The target, an archaeal RelE/ParE family toxin from a type II toxin-antitoxin system: MRYKVFLDRKALKNLEDIESDISDSIMNRIIKLKDGFLPDLDIKKLKGYSNHYRLRIGKYRVLFQLQKDHVIIIYAILPRKKAYK

The starting binder, a nanobody: EVQLVESGGGLVQPGGSLTLSCAASGFTISTDPMAWYRQAPGKKRELVAGITYDGSTKYMDSVKGRFTISRDNAKNSVYLQMNSLRAEDTAVYYCATLPLLNGGGFAPRFFYLWGQGTLVTVSS

Structure prediction before any mutation:
Amino acid sequence: MRYKVFLDRKALKNLEDIESDISDSIMNRIIKLKDGFLPDLDIKKLKGYSNHYRLRIGKYRVLFQLQKDHVIIIYAILPRKKAYK
Amino acid sequence: EVQLVESGGGLVQPGGSLTLSCAASGFTISTDPMAWYRQAPGKKRELVAGITYDGSTKYMDSVKGRFTISRDNAKNSVYLQMNSLRAEDTAVYYCATLPLLNGGGFAPRFFYLWGQGTLVTVSS
């Protein structure tokens, strides 16, 4: 099943602070979320929320909500240490 | 495994036409904004044309009326029809997928993916 993957303004701002080679790599991995929670994607459900997840990409975590009607909202892209604050 | 591949570039005389193609593999483009960029030697890469998932288009001023962006979701492809070509249109042309923004709009600075490009040369 296909997903619509949106970036929030906050996630875009996070990307602006990341070096371009790394942000390009992150973006290349994010595009695969459109095809679902594929086995080669390191996705983990976050405790304390029913619909929040993280996608691990190297030192970074892509934080997203899974919403109704096959919508994914990426709300933050943060280094590991900042992702769980 | 995910790729965009541009094709259709070549040498053409001023006033001529070319159709560029961009095929996506390893992912589906049907809901994404897509864009064509170009880069001439010694110049910055610039947005040429964009198309949103709802079919709305945007063009740089110098190509309006001459270039048409289109998409064919069944073929997982995007096209750029270039008419009335001029010497200043000479560049490597790149196809890109752009993120959907919550709240709408283009963020052309951030790409999910772009191809290796196809060269268009407009010369006598």
């Amino acid at each position: 099943m296909r997903y619509k993957v949106f970036l929030d303004r906050k996630a875009l701002k996070n990307l602006e602070d990341i070096e371009s080679d790394i942000s390009d790599s992150i973006m290349n991995r994010i595009i695969k979320l459109k095809d679902g929670f594929l086995p080669d994607l390191d996705i983990k459900k976050l405790k304390g929320y029913s619909n929040h997840y993280r996608l691990r990409i190297g030192k970074y975590r892509v934080l997203f909500q899974l919403q109704k009607d096959h919508v994914i909202i990426i709300y933050a892209i943060l280094p590991r240490k900042k992702a769980y604050k | 495994e995910v790729q965009l591949v541009e094709s259709g570039g070549g040498l053409v005389q001023p006033g001529g036409s070319l159709t560029l193609s961009c095929a996506a593999s390893g992912f589906t483009i049907s809901t994404d904004p897509m864009a064509w960029y170009r880069q001439a030697p010694g110049k910055k890469r610039e947005l040429v044309a964009g198309i949103t998932y709802d079919g709305s288009t945007k063009y740089m001023d110098s190509v309006k009326g001459r270039f048409t962006i289109s998409r064919d979701n069944a073929k997982n492809s995007v096209y750029l029809q270039m008419n009335s070509l001029r010497a200043e249109d000479t560049a490597v042309y790149y196809c890109a997928t752009l993120p959907l923004l919550n709240g709408g709009g283009f963020a052309p600075r951030f790409f999910y993916l772009w191809g290796q490009g196809t060269l268009v040369t407009v010369s006598s």

The site combines a target strand running from Lys4 to Leu7, flanked by Arg2 and Asp8, with a helical surface bearing Leu12, Leu15, Glu16, Met27, Ile31 and Lys34. The nanobody reaches it mainly through CDR3, with help from CDR1.

Numbering is sequential along each chain and follows no antibody scheme. Below, residues belong to the binder unless marked as the target's. Every structure and effect described comes from computational prediction, with nothing measured.

## Variant 1

What does Thr28Glu + Thr31Ile + Phe110Ile do to the starting design? It is expected to enhance affinity, and becomes the current lead. In CDR1, Glu28 keeps a backbone hydrogen bond to target Arg2, while Ile31 packs there instead of on target Lys4. In CDR3, Ile110 retains target Leu12, Leu15 and Glu16 and adds target Met27. Broader hydrophobic contact may help, though no substitution can be credited alone.

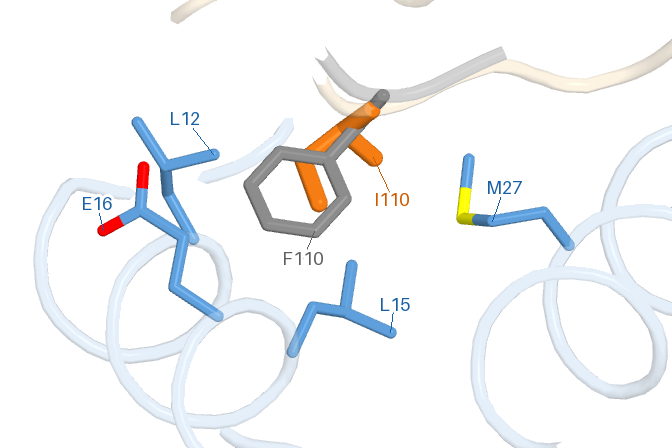
Phe110Ile, with the old side chain gray, the new one orange, and target Leu12, Leu15, Glu16 and Met27 blue. Dashes in these pictures mark polar contacts in a single prediction; only those that persist from model to model count as bonds in the text.

## Variant 2

How does Leu100Asp + Asn102Leu + Tyr112Ile compare with the current lead? It is expected to reduce affinity sharply. No reliable binding arrangement emerges, so the new contacts are unknown. In the lead, Leu100 lies against target Phe6 and Tyr112 covers target Met27, Ile30, Ile31 and Lys34, largely nonpolar surfaces that a charged or shorter residue may suit poorly.

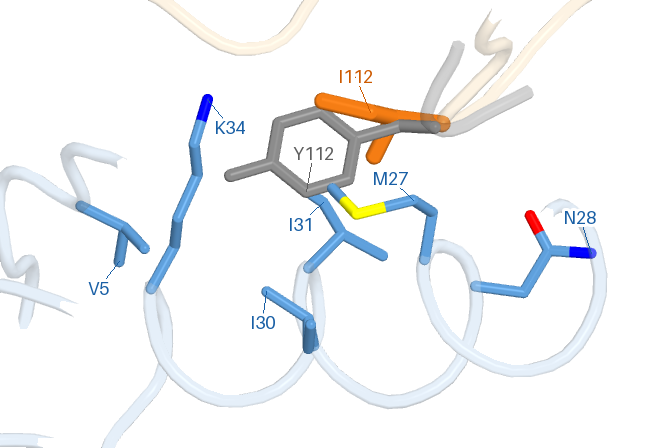
Tyr112Ile beside target Met27, Ile30, Ile31 and Lys34.

## Variant 3

What follows from Leu100Asp + Ala107Arg? A large reduction in affinity is expected, and the binder again cannot be placed with confidence. Both substitutions put charge where the lead meets hydrophobic residues, target Phe6 and Leu12. Asp100, shared with variant 2, is a plausible cause.

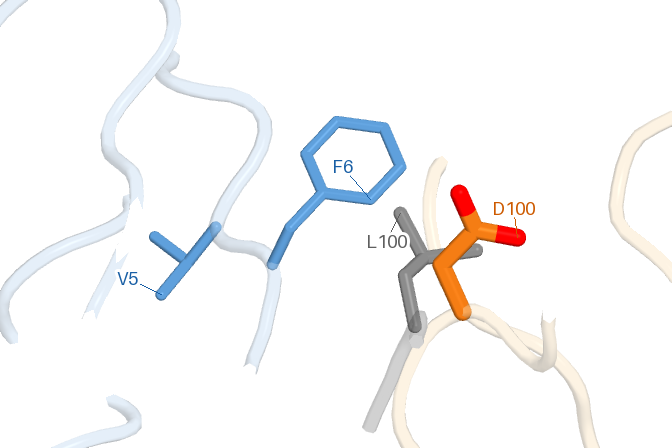
Leu100Asp, overlaid on the lead's pose, near target Val5 and Phe6.

## Variant 4

How does Phe27Ile + Leu100Met + Tyr112Met fare? This set is expected to reduce affinity greatly. Ile27 still touches target Ile31, and Met100 adds target Lys4. However, Met112 gives up target Ile30 and Lys34, and Glu28 loses its hydrogen bond. A flexible chain may be a poor replacement for tyrosine's broad ring.

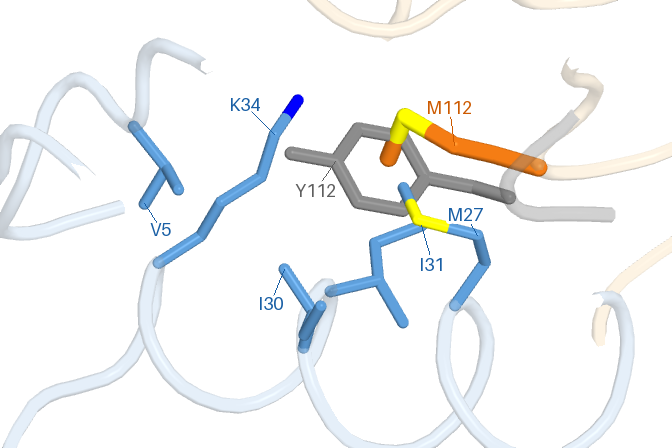
Tyr112Met with target Met27, Ile30, Ile31 and Lys34.

## Variant 5

What comes of Glu28Thr + Ile110Phe + Phe111Ala? It is expected to enhance affinity greatly and becomes the current lead, differing from the start by Thr31Ile + Phe111Ala. The binder shifts, with Phe110 covering the same residues as isoleucine did. Thr28 loses the bond to target Arg2, Ala111 drops a glancing contact with target Met27, and Tyr112 sheds some packing. These contacts do not explain the gain.

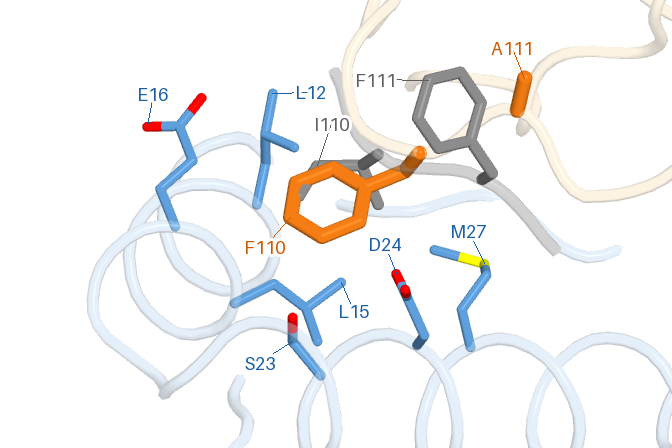
Ile110Phe + Phe111Ala near target Leu12, Leu15, Glu16 and Met27.

## Variant 6

What is the effect of Ile31Trp + Leu100Phe + Ala107Trp? Affinity is expected to be much reduced. Trp31 stays on target Lys4, Phe100 adds target Val5, and Trp107 hydrogen-bonds to target Glu16. Yet Pro99 and Leu101 both lose target Leu7, suggesting that the added bulk disturbs CDR3's fit against the strand.

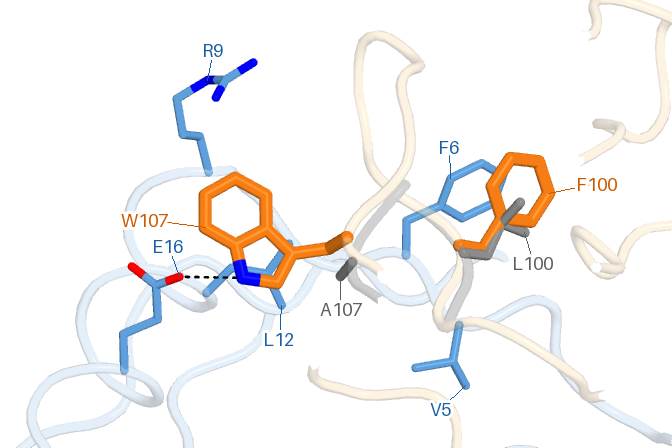
Leu100Phe + Ala107Trp with target Val5, Phe6, Leu12 and Glu16.

## Variant 7

Where does Ile31Thr + Asn102Arg + Ala107Arg stand? It is expected to reduce affinity. Thr31 keeps target Lys4, and Arg107 gains a salt bridge to target Glu16. Arg102 reaches target Ile73 but loses asparagine's packing on target Phe6 and hydrogen bond to target Asp8. The new charge pair apparently cannot offset the other changes.

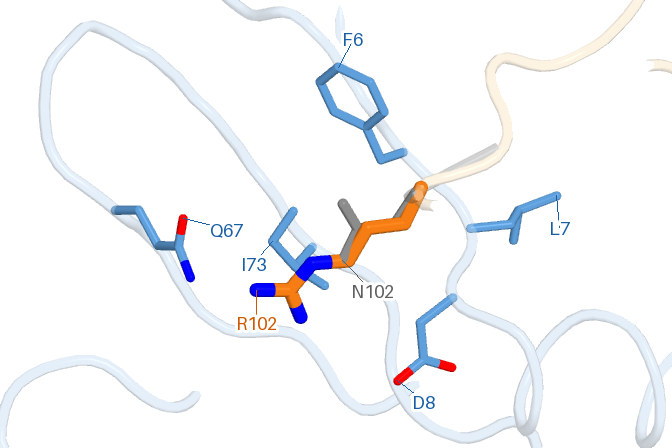
Asn102Arg beside target Phe6, Leu7, Asp8 and Ile73.

## Variant 8

What about Asn102Tyr + Arg109Thr + Tyr112Ile? Together they are expected to reduce affinity steeply. The three positions lose their respective hydrogen bonds to target Asp8, Glu16 and Lys34. The binder also shifts, taking Pro99 and Leu101 off target Leu7, so both polar anchoring and central packing may suffer.

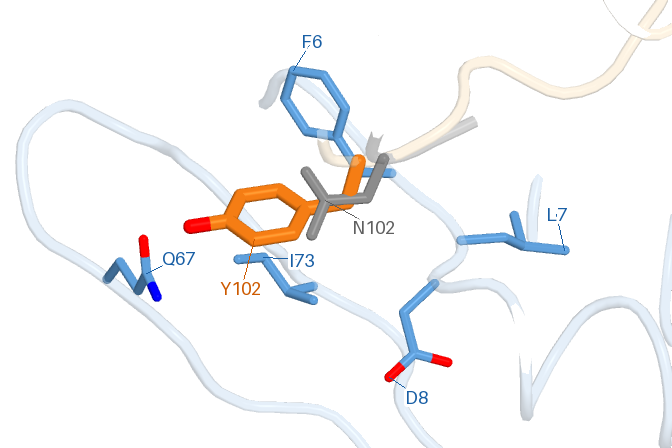
Asn102Tyr near target Phe6, Leu7, Asp8 and Ile73.

## Variant 9

How does the lead respond to Leu101Tyr + Tyr112Lys? The pair is expected to reduce affinity severely, and yields no dependable pose. Leu101 ordinarily nestles against target Leu7 and Leu12, where tyrosine may be too large. Lys112 could also place a positive charge beside target Lys34.

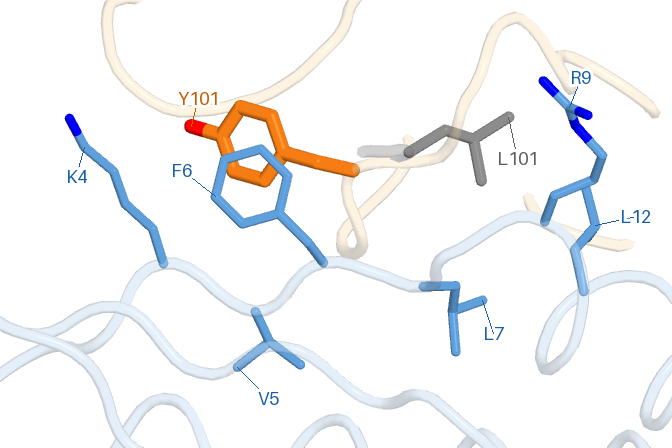
Leu101Tyr with target Leu7, Arg9 and Leu12.

## Variant 10

What happens with Leu101Phe + Asn102Trp + Phe110Lys? Greatly reduced affinity is expected. The complex is too uncertain to read contacts from. Two large rings replace smaller residues along the target strand, and a charge replaces the ring on target Leu12, Leu15 and Met27; any of these might contribute.

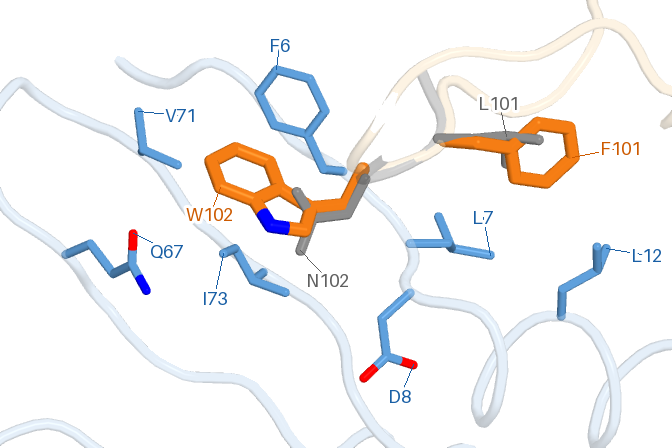
Leu101Phe + Asn102Trp beside target Phe6, Leu7, Asp8 and Leu12.

## Variant 11

How does Ile31Trp + Pro99Trp + Phe110Lys compare? It is expected to reduce affinity substantially. All three positions keep their partners, while Trp99 adds target Ile30 and Lys110 hydrogen-bonds to target Ser23. Leu101, however, loses target Leu7. Lysine can touch the same nonpolar patch as phenylalanine, but probably pays a price for drawing its charge away from water.

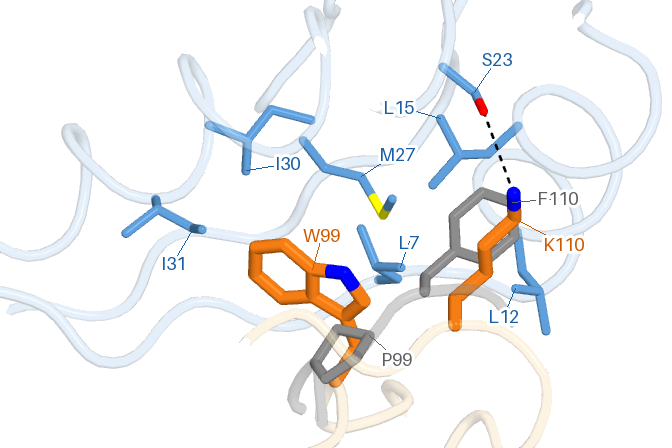
Pro99Trp + Phe110Lys with target Leu7, Leu15, Ser23, Met27 and Ile30.

## Variant 12

What does Leu101Tyr + Asn102Trp + Tyr112Phe bring? A steep reduction in affinity is expected. Tyr101 leaves target Leu7 and hydrogen-bonds to target Arg9. Trp102 loses the hydrogen bond to target Asp8, and Phe112, lacking a hydroxyl, loses the one to target Lys34. The rings seem to find new contacts at the expense of existing ones.

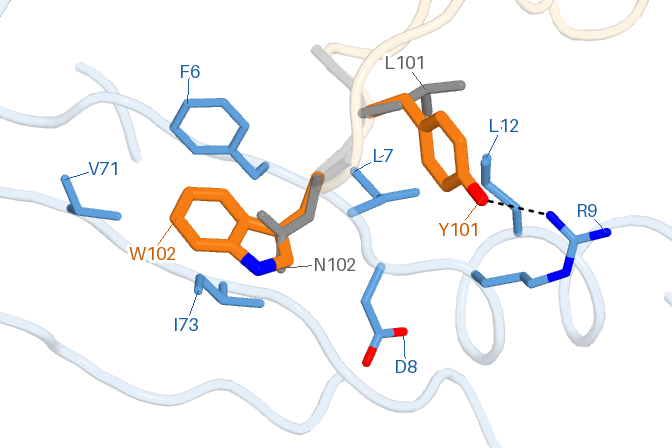
Leu101Tyr + Asn102Trp near target Leu7, Asp8, Arg9 and Ile73.

## Variant 13

Where does Asn102Ile + Arg109Lys stand? It is expected to leave affinity about unchanged, and the current lead stays. Ile102 keeps the backbone bond to target Leu7, trading the hydrogen bond to target Asp8 for packing on target Ile73. Lys109 only grazes target Glu16, whose backbone arginine bonded. Neither lost hydrogen bond appears essential.

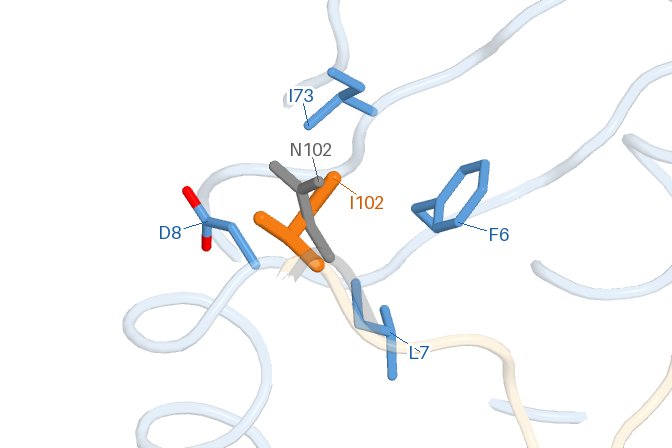
Asn102Ile with target Phe6, Leu7, Asp8 and Ile73.

## Variant 14

What results from Ile31Glu + Leu100Tyr + Gly104Glu? The combination is expected to reduce affinity sharply. Glu31 merely brushes target Lys4, where isoleucine packed. Tyr100 keeps leucine's contacts, and position 104 has no lasting partner before or after. Such small contact changes leave the size of the drop unexplained.

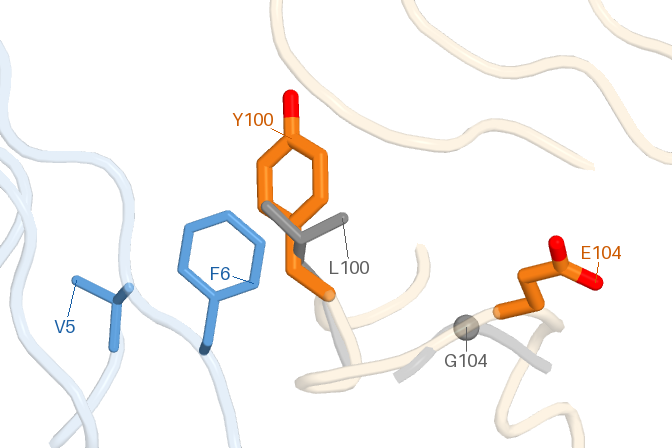
Leu100Tyr + Gly104Glu with target Val5 and Phe6.

## Variant 15

How does Asp32Tyr + Phe110His + Tyr112Ile fare? Affinity is expected to be heavily reduced, and the binder's placement is uncertain. Asp32's salt bridge and Tyr112's hydrogen bond both engage target Lys34 in the lead. Removing both groups while making position 110 more polar may loosen the hold on the helices.

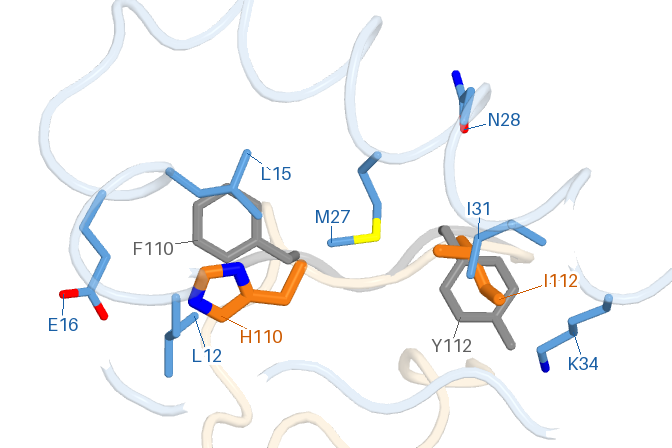
Phe110His + Tyr112Ile, overlaid on the lead's pose, near target Leu12, Met27, Ile31 and Lys34.

## Variant 16

What is the effect of Pro33Asn + Asn102Gly + Ala107Arg? It is expected to reduce affinity. Gly102 retains only the backbone bond to target Leu7, and Arg107 exchanges packing on target Leu12 for a salt bridge to target Glu16. Position 33 stays off the target, although Tyr53 now meets target Lys4. Lost CDR3 packing may outweigh the additions.

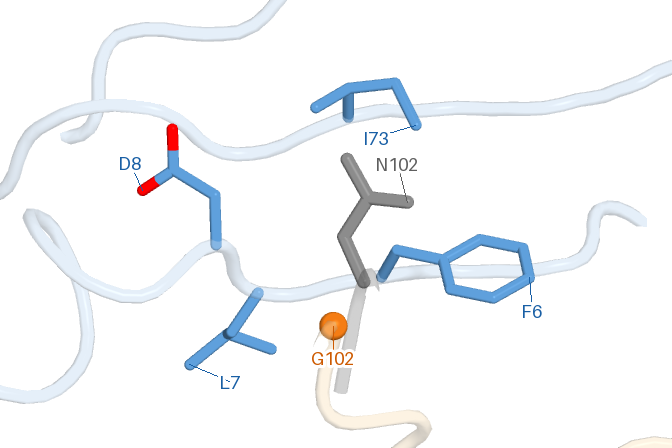
Asn102Gly beside target Phe6, Leu7, Asp8 and Ile73.

## Variant 17

What follows from Leu100Ile + Leu101Ile + Asn102Asp? Affinity is expected to hold roughly steady, and the substitutions are not carried forward. The isoleucines preserve packing on target Phe6, Leu7 and Leu12, while Asp102 loses the hydrogen bond to target Asp8. Both backbone bonds to target Leu7 survive, suggesting that these similarly sized side chains preserve the strand pairing.

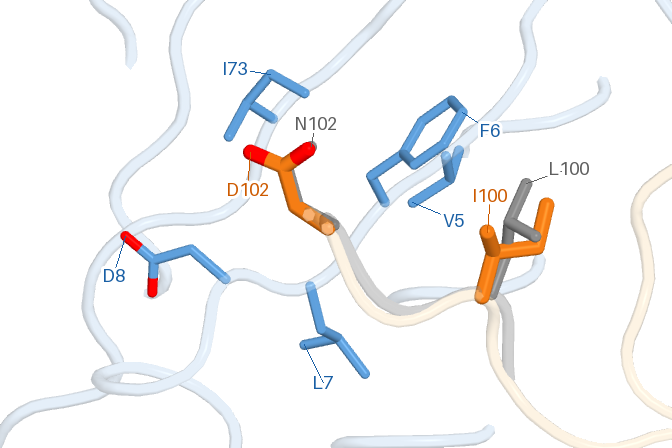
Leu100Ile + Asn102Asp near target Phe6, Leu7 and Asp8.

## Variant 18

What happens with Pro33Asn + Leu101Ile? This pair is expected to enhance affinity and becomes the current lead. Ile101 keeps target Leu7 but releases target Leu12, and Asn33, like proline, makes no lasting contact. Elsewhere, Tyr53 in CDR2 gains target Lys4 and Phe6, and Leu100 gains target Lys4. Tyr53 also engaged in variant 16, so Asn33 may help indirectly, though it is never tested alone.

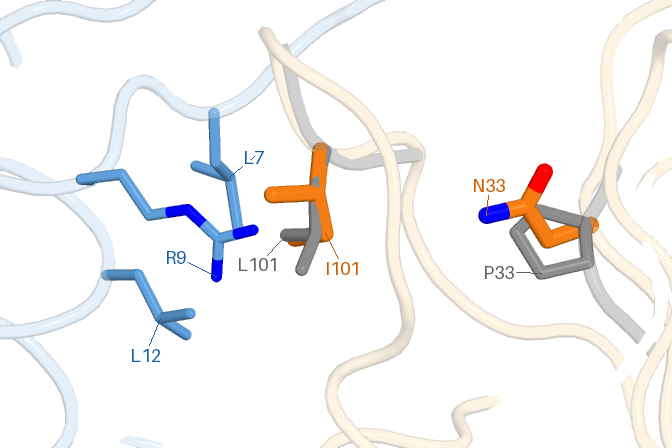
Pro33Asn + Leu101Ile with target Leu7, Arg9 and Leu12.

## Variant 19

How does Phe110Asn + Tyr112Asp compare? It is expected to reduce affinity greatly, with no trustworthy pose. Small polar groups replace the rings covering target Leu12, Leu15, Met27 and Ile31, probably leaving that hydrophobic surface without a suitable partner.

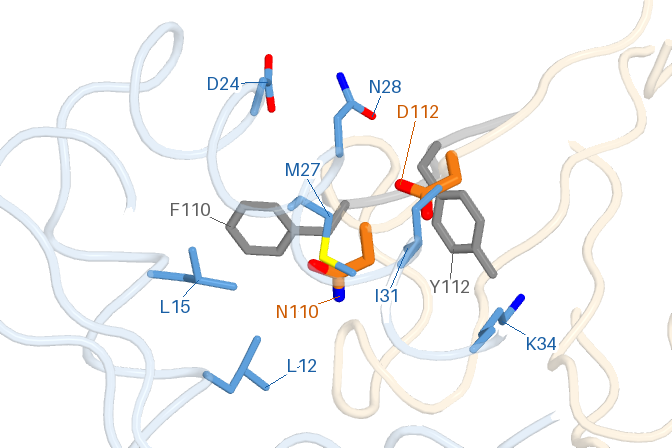
Phe110Asn + Tyr112Asp, overlaid on the lead's pose, near target Leu12, Leu15, Met27 and Ile31.

## What the target wants

The best design overall is variant 18: EVQLVESGGGLVQPGGSLTLSCAASGFTISIDNMAWYRQAPGKKRELVAGITYDGSTKYMDSVKGRFTISRDNAKNSVYLQMNSLRAEDTAVYYCATLPLINGGGFAPRFAYLWGQGTLVTVSS

It carries Thr31Ile + Pro33Asn + Leu101Ile + Phe111Ala, a set expected to enhance affinity greatly over the start, and its interface is predicted with confidence.

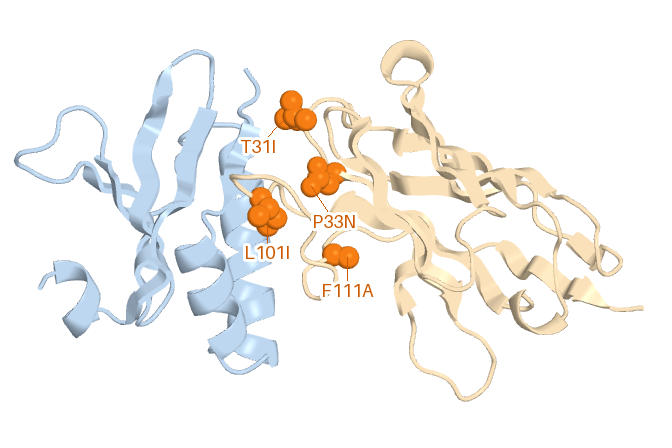
The final complex, with the target pale blue, the binder pale orange and side chains that differ from the start as orange spheres.

Along the target strand, the predictions favor backbone hydrogen bonds from positions 100 and 102 to target Leu7, supported by Pro99 and by leucine or isoleucine at 100 and 101. Position 102 accepts asparagine, aspartate or isoleucine. Nearby, Ile31 and Tyr53 pack around target Lys4.

On the helices, they favor a hydrophobic residue at 110, small alanines at 107 and 111, and Tyr112, which covers target Met27 and Ile31 and joins Asp32 in holding target Lys34.

They disfavor aromatic rings at 99 through 102, aspartate at 100, bulk at 107, polar residues at 110 and every replacement tried for Tyr112. Because the substitutions come in groups, these preferences are inferences, but extra contacts alone repeatedly fail to enhance predicted affinity.